Design review of a minibinder against a Campylobacterales baseplate assembly protein

Target sequence, possibly a single domain of the protein: MMKSIYLNSSSNTKFFSASEQESFNRILSTNLGSRVVRPYFGSELYTLIDGNMDDEWRLKFKKFTLEAFYDENHIPWDKRLNPSGVNITKLNATKNEVYTSIDFDKYSVETLMGGF

Starting binder sequence, 69 residues: PTIEERIKELAKIIRSIEDEALKNEKYFDELQKERAKVDPGELESDEEKLAYLEKLAAIFEAIRKKYNQ

Co-folded model of the target and the binder:
């Protein structure tokens, strides 16, 4: 059985336009190295699949989530999406799901990520 | 060094500090909190990108010194 990371943040349009939501979802759901033209685009979150959700795992999750929004020089891929923080608000080890709050300048967006 | 070379140099420093923070959640959280205080601006020109990275690297270096003492 092949497992992949899934993302559920589609319903909060209070702060995101449709194109911003699409960009946000693409950034977090694209595996790093999977694009031929942009090998640094995407996240390393897939490397956390089947890992133990201990303190080290949680720090890597936060780091990989944040880094996905930046290129190899720490410049945002999408200037509209320049997060300043990533926080785990709830971790469900039984379902292998993480509830995440991603901070932007004037608001925070909550996202469920699973499939770990 | 060119502006582009300085950008790459600063990015390596920032990445190194983030990798060190994987050892300690308090360290990582402090980096995030202080990063939140840096206004990235428009980031349209290389000069603007360099200015942003210089601010971020200086903050991260100060935090690294705190945790390496």
């Amino acid at each position: 059985m092949m497992k992949s990371i899934y993302l559920n943040s589609s319903s909060n349009t209070k702060f995101f336009s449709a194109s911003e939501q699409e960009s946000f979802n693409r950034i977090l759901s694209t595996n790093l190295g999977s694009r031929v033209v942009r090998p640094y685009f995407g996240s390393e979150l897939y490397t956390l699949i089947d890992g133990n959700m201990d303190d080290e795992w949680r720090l890597k999750f936060k780091k990989f989530t944040l880094e996905a929004f930046y290129d190899e020089n720490h410049i945002p891929w999408d200037k509209r999406l320049n997060p300043s923080g990533v926080n785990i608000t709830k971790l469900n080890a039984t379902k292998n799901e993480v509830y995440t709050s991603i901070d932007f300048d004037k608001y925070s967006v909550e996202t469920l990520m699973g499939g770990f | 060094p060119t502006i582009e070379e300085r950008i790459k140099e600063l990015a390596k420093i920032i990445r190194s500090i983030e990798d060190e923070a994987l050892k300690n959640e308090k360290y990582f959280d402090e980096l995030q909190k202080e990063r939140a205080k840096v206004d990235p601006g428009e980031l349209e020109s290389d000069e603007e990108k360099l200015a942003y990275l210089e601010k971020l690297a200086a903050i991260f270096e100060a935090i690294r010194k705190k945790y390496n003492q």

The site on this baseplate assembly protein had three parts. A target helix presented Leu59 and Leu66 among the charged Arg58, Lys62, Lys63 and Glu67. A long loop followed, carrying Tyr70, Asn73, His74, Ile75, Pro76, Lys79 and Asn82, and led into a strand containing Ser84, Gly85 and Val86. The starting binder met this surface with its three helices and the loop between the second and third.

Nothing was measured in a laboratory: the structures were predicted, and each effect was judged from the computed quality of the interface. Each trial was made on the current lead, the best design up to that point, and was compared with it.

1. Proline was tried in place of Asp46, a residue of the binder's third helix with no steady target contact. Predicted affinity was essentially unchanged, and the starting design remained the current lead. The proline also stayed clear of the target, which probably explained the tolerance, although the backbone of binder Glu42 gained a hydrogen bond to target Lys79.

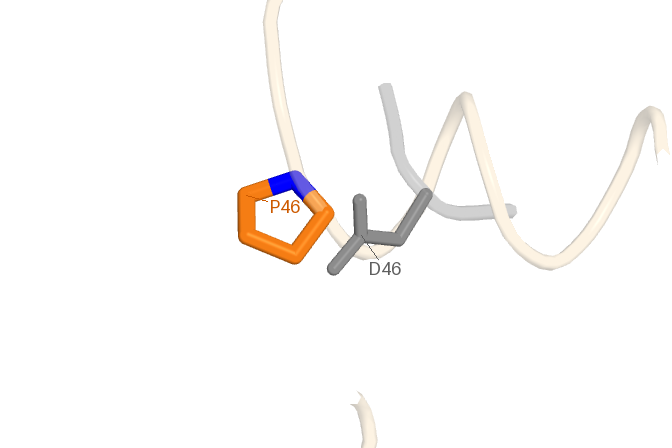
Proline in place of Asp46, with the old side chain gray and the new one orange; target residues, blue in close-ups, were too distant to be drawn here. Dashes in these pictures mark polar contacts in a single prediction; the text counts only contacts that most of the models share.

2. Asparagine went in place of Arg15, which reached from the first helix to hydrogen-bond with the backbone of target Glu72. Predicted affinity fell sharply, and arginine was retained. The variant could not be placed reliably on the target, so its contacts were unknown. Asparagine may have been too short to reach the target loop, and it also removed a positive charge near several acidic target residues.

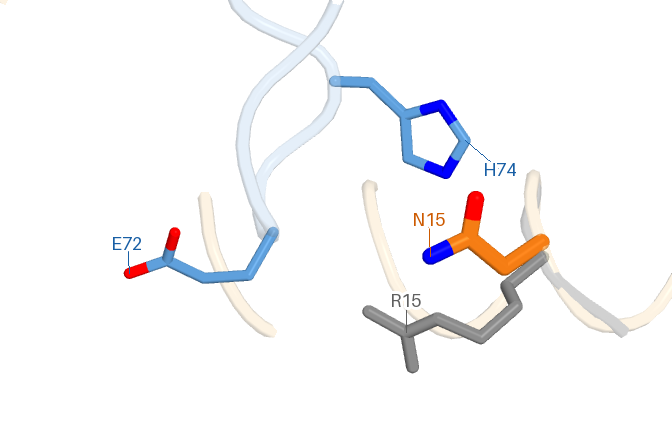
Asparagine in place of Arg15, overlaid on the earlier design's pose, with target Glu72 and His74.

3. This trial combined isoleucine in place of Leu22 with phenylalanine in place of Leu53. In the first helix, Leu22 had rested against target Leu59, Lys60 and Lys63; in the third, Leu53 had met target Ile75. The pair ranked far worse and was dropped. No dependable binding arrangement emerged. Both substitutions preserved hydrophobic character, which suggested a problem of shape, but neither could be blamed individually.

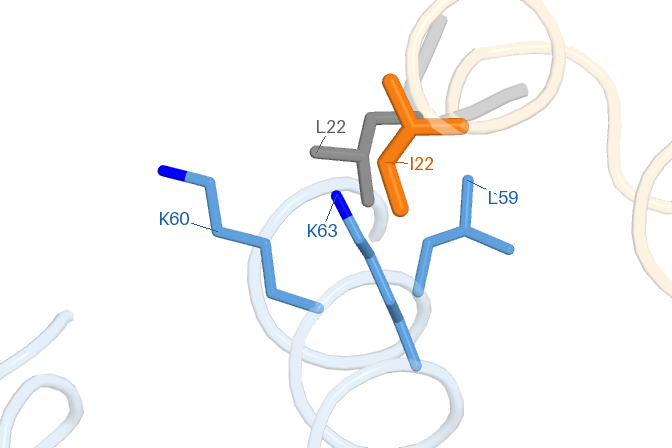
Isoleucine in place of Leu22, with target Leu59, Lys60 and Lys63.

4. Tyrosine was put in place of Arg35, a second-helix residue that lay against target Tyr70. The substitution was predicted to destabilize the complex severely and was not kept. The binder's position became too uncertain for contacts to be read. A rigid aromatic ring may have fitted poorly where a flexible side chain had been able to bend around the target loop.

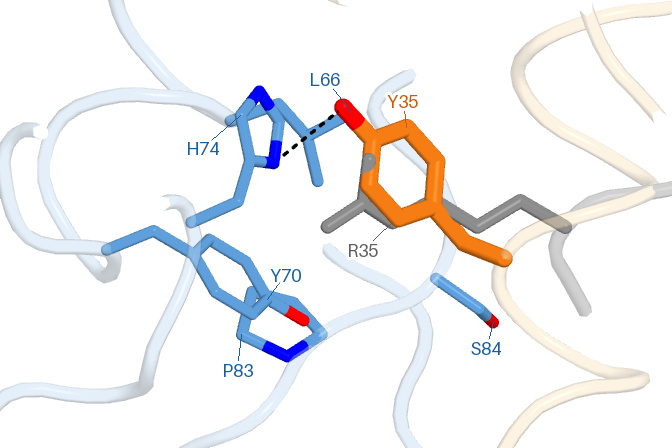
Tyrosine in place of Arg35, with target Leu66, Tyr70, His74, Pro83 and Ser84.

5. Methionine was tried in place of Gln32, which only grazed target Lys62, Ser84, Gly85 and Val86 from the second helix. Predicted affinity increased, and this variant became the current lead. Met32 settled against target Leu66, Gly85 and Val86, binder Phe28 also reached Leu66, and binder Lys33 formed a backbone-to-backbone hydrogen bond with target Ser84. A nonpolar side chain apparently suited the patch between the target's helix and strand. The gain came despite losses that included the bond from binder Arg15 to target Glu72 and the salt bridge from binder Glu44 to target Lys79.

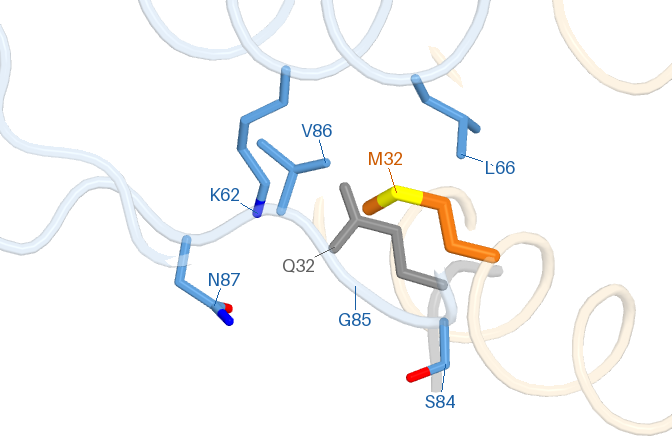
Methionine in place of Gln32, with target Lys62, Leu66 and Ser84 through Asn87.

6. Arginine went in place of Asp29, a second-helix residue that formed a salt bridge with target Lys62. The variant ranked about the same, so aspartate stayed. Arg29 gave up the bridge and merely brushed target Asn87. Elsewhere, binder Glu18 and Arg35 gained hydrogen bonds to target His74 and Tyr70, respectively, while packing around target Leu59 diminished. Either these shifts cancelled out or the bridge contributed little, as is common for charge pairs exposed to water.

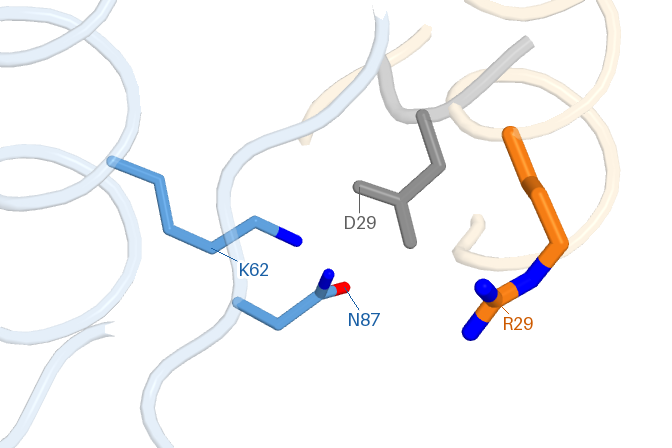
Arginine in place of Asp29, with target Lys62 and Asn87.

7. In the third helix, glutamine was put in place of Glu54, which had no lasting contact with the target. Predicted affinity held level, and the current lead was unchanged. Gln54 found no partner either, so the charge at this position seemed to matter little to the interface.

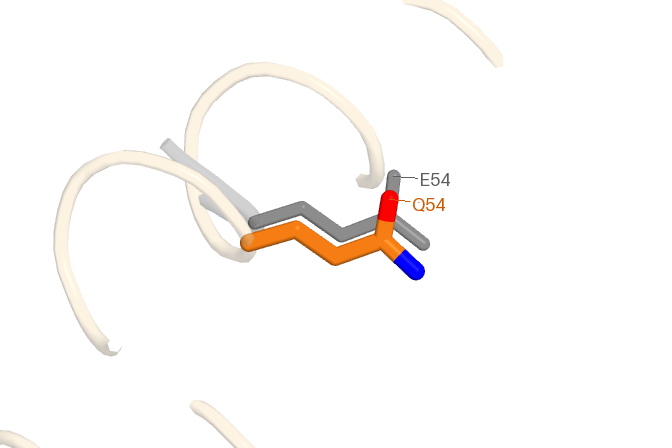
Glutamine in place of Glu54, with no target residue near enough to be drawn.

8. Valine was tried in place of Met32, which sat against target Leu66, Gly85 and Val86. Predicted affinity rose, and valine was carried forward. Val32 kept the contact with Leu66 and leaned on target Ser84. The backbone of binder Gly41 gained a hydrogen bond to target Lys79, while that of binder Lys33 lost its bond to Ser84. The patch appeared to favor nonpolar side chains, and compact valine may have covered it with less loss of flexibility than methionine.

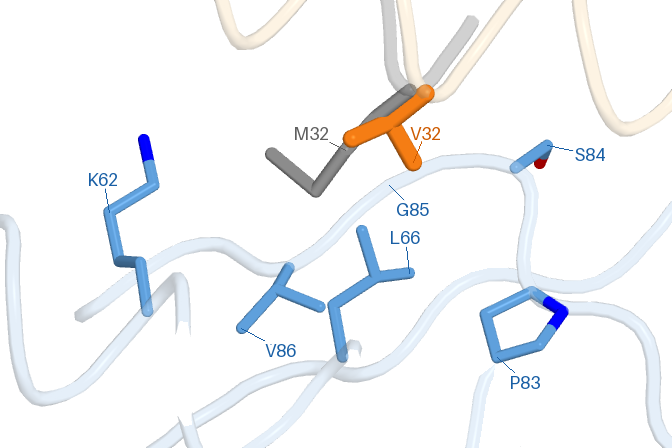
Valine in place of Met32, with target Lys62, Leu66 and Pro83 through Val86.

9. Two substitutions came together: leucine in place of Arg15 and threonine in place of Val38 in the binder's loop. In the current lead, Arg15 made only glancing contact with target His74, as did Val38 with target Asn82. The variant ranked worse and was set aside. Leu15 skimmed target Lys63, Glu67 and His74, and Thr38 remained at the edge of Asn82. Binder Gly41 lost its bond to target Lys79, and binder Tyr52 parted from target Pro76. The result was consistent with a preference for arginine at position 15, though the threonine could also have contributed.

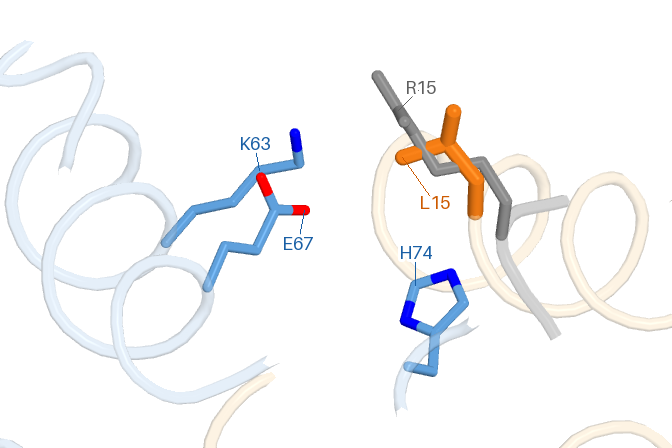
Leucine in place of Arg15, with target Lys63, Glu67 and His74.

10. Isoleucine in place of Phe28 was paired with serine in place of Val38. From the second helix, Phe28 had covered target Lys62, Lys63 and Leu66, while Val38 lightly touched target Asn82. Predicted affinity decreased, and neither substitution was kept. Ile28 met target Leu59 and Lys62 but no longer Lys63 or Leu66, and Ser38 had no steady partner. Losing the broad ring over Leu66 was a plausible cause, although its effect could not be separated from that of the loop substitution.

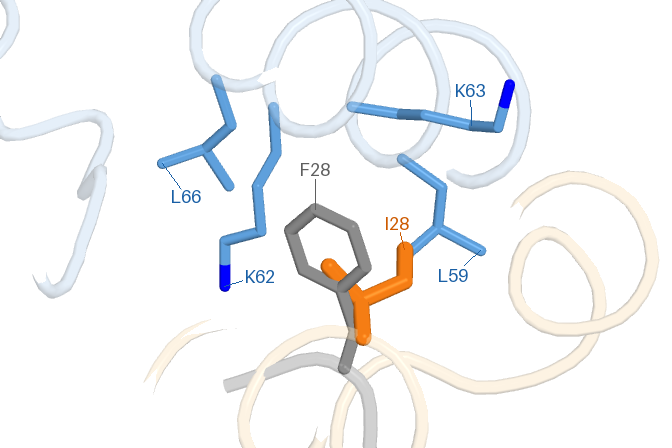
Isoleucine in place of Phe28, with target Leu59, Lys62, Lys63 and Leu66.

11. Glutamine went in place of Phe28, along with tyrosine in place of Arg35. The phenylalanine had lain across target Lys62, Lys63 and Leu66, and the arginine against target Tyr70. Together they were predicted to destabilize the complex greatly, and the current lead stood. The prediction gave no trustworthy placement of the binder. Because Tyr35 alone had done similar harm in trial 4, this result said little about glutamine at position 28.

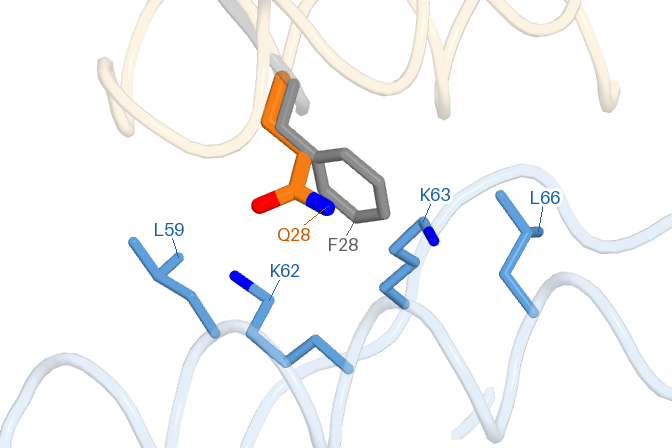
Glutamine in place of Phe28, overlaid on the earlier design's pose, with target Leu59, Lys62, Lys63 and Leu66.

12. Leucine was tried in place of Lys33, a second-helix residue then in marginal contact with target Ser84. There was no appreciable change in predicted affinity, and lysine remained. Leu33 was just as peripheral, probably leaving it little surface to bury. The contacts of binder Gly41 with target Lys79 and binder Tyr52 with target Pro76 disappeared, suggesting that neither was essential.

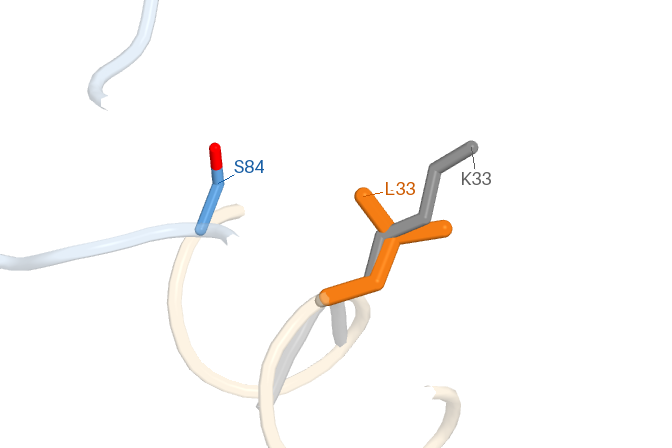
Leucine in place of Lys33, with target Ser84.

13. Tyrosine was put in place of Leu53, which made a hydrophobic contact with target Ile75. Predicted affinity fell steeply, and the substitution was discarded. Tyr53 lay against target Asn73 and His74 instead, hydrogen-bonding to the Asn73 backbone. Binder Ile7 and Ala11 both lost contact with Asn73, and Ala11 also lost a backbone bond to His74. The larger ring seemed to displace the first helix from the target loop, a cost that new hydrogen bonds did not repay. Phenylalanine might have posed a similar problem in trial 3.

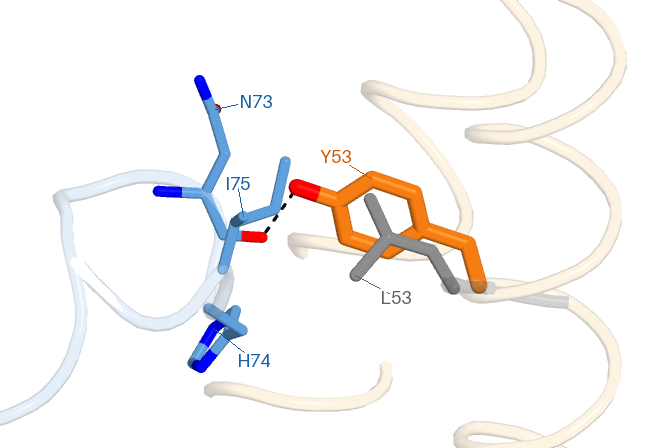
Tyrosine in place of Leu53, with target Asn73, His74 and Ile75.

14. This trial put glutamine in place of Glu18 and threonine in place of Pro40. Glu18, in the first helix, had held its negative charge close to target Glu67, and Pro40, in the loop, had just reached target Lys79. The combination was predicted to stabilize the complex and became the current lead. Gln18 hydrogen-bonded to Glu67, Thr40 lightly touched target Pro76, Lys79 and Asn82, and binder Phe28 added a contact with target Leu59. Relief of charge repulsion was a reasonable explanation, but removing the proline could also have let the loop adjust.

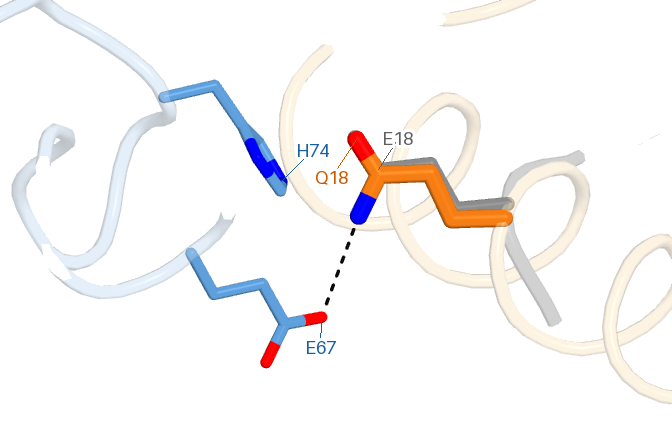
Glutamine in place of Glu18, with target Glu67 and His74.

15. Glutamine was tried in place of Arg35, which still rested on target Tyr70. The variant ranked level with the current lead and was not adopted. Gln35 preserved that packing and hydrogen-bonded to target Tyr70 and His74, while binder Ala11 lost its bond to His74 and binder Phe28 left target Leu59. Position 35 thus appeared to accept a flexible polar side chain with or without a charge.

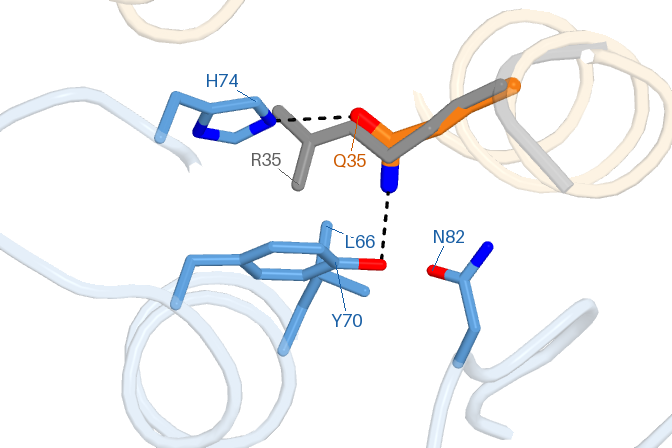
Glutamine in place of Arg35, with target Leu66, Tyr70, His74 and Asn82.

16. Glutamine in place of Arg35 was combined with glycine in place of Ala36 and serine in place of Gly41. Arg35 had contacted target Tyr70, its helical neighbor Ala36 had sat against target Ser84, and the loop backbone at Gly41 had bonded to target Lys79. Predicted affinity increased, and all three entered the current lead. Gln35 lay against Tyr70, bonded to target His74 and, through its backbone, bonded to target Asn82. Gly36 and Ser41 made only faint contacts. Binder Val38 gained a backbone bond to Asn82, binder Thr40 closed on target Pro76, and binder Arg15 bonded to the backbone of target Asp71, although the bond from binder Gln18 to target Glu67 was among the losses. Since Gln35 alone had been neutral, the gain probably required at least one of its companions, perhaps to seat the binder's loop more closely.

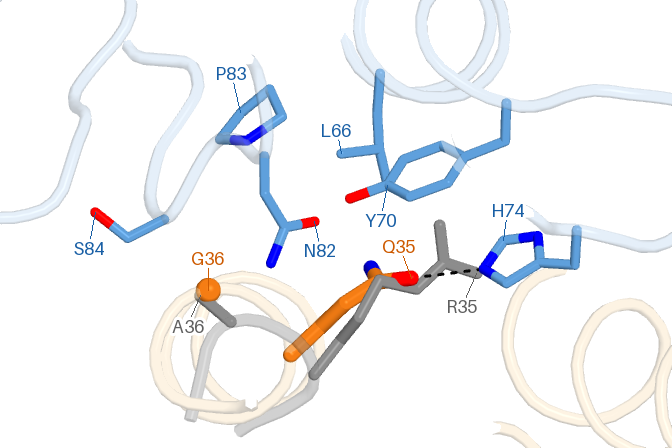
Glutamine in place of Arg35 and glycine in place of Ala36, with target Leu66, Tyr70, His74 and Asn82 through Ser84.

17. In the first helix, leucine went in place of Ala11 and tyrosine in place of Ile14. The old residues had nestled against target Asn73 and His74, respectively. The variant ranked far worse and was not kept. Both new residues retained those partners, and Tyr14 added a hydrogen bond to His74. However, binder Arg15 lost its bond to target Asp71, and binder Asp19 lost its salt bridge with target Lys63. Added bulk at either position may have levered the rest of the helix away.

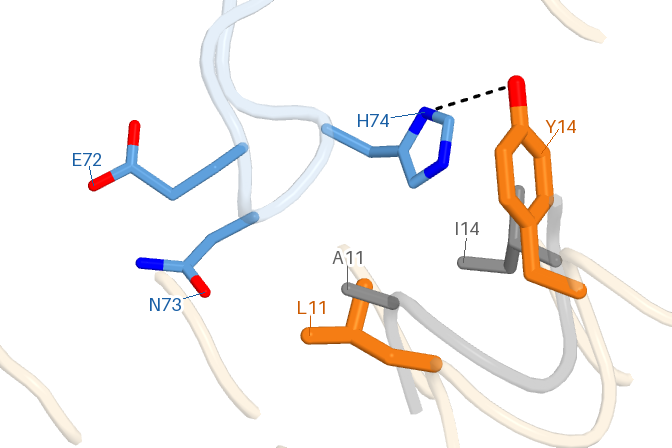
Leucine in place of Ala11 and tyrosine in place of Ile14, with target Glu72, Asn73 and His74.

The best design overall came from trial 16: PTIEERIKELAKIIRSIQDEALKNEKYFDELVKEQGKVDTSELESDEEKLAYLEKLAAIFEAIRKKYNQ

It differed from the start by Gln18, Val32, Gln35, Gly36, Thr40 and Ser41. It ranked far better than the starting binder, and its interface was predicted with confidence.

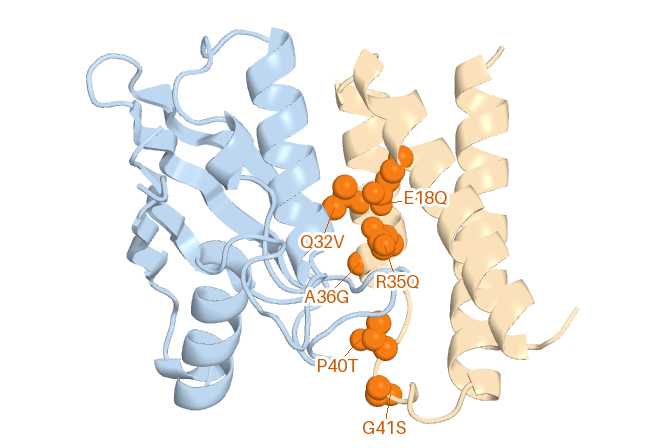
The whole final complex, with the target pale blue, the binder pale orange and the side chains that differ from the start shown as orange spheres.

Against this target, the predictions favored a nonpolar center over target Leu66, supplied by binder Phe28 and Val32. Position 32 gave the cleanest evidence, with methionine preferred to glutamine and valine to methionine; the case for the ring at 28 rested on combined substitutions. Binder Leu22 extended the packing to target Leu59 and Lys63. Binder Asp19, Glu25 and Asp29 paired with the positive charges of the target helix, although the Asp29 bridge appeared dispensable.

Along the target loop, the predictions favored long, positively charged arginine at binder position 15 and a flexible polar residue at 35. They also favored keeping the small or aliphatic binder residues Ala11, Ile14 and Leu53 around target Asn73, His74 and Ile75. Neutral Gln18 with Thr40, and Gln35 with Gly36 and Ser41, were supported only as groups. The changes to avoid, on these predictions, were shortening Arg15, placing tyrosine at 35 or 53, and enlarging 11 and 14 together. An added hydrogen bond did not by itself signal higher predicted affinity, especially when the side chain that made it disturbed neighboring contacts.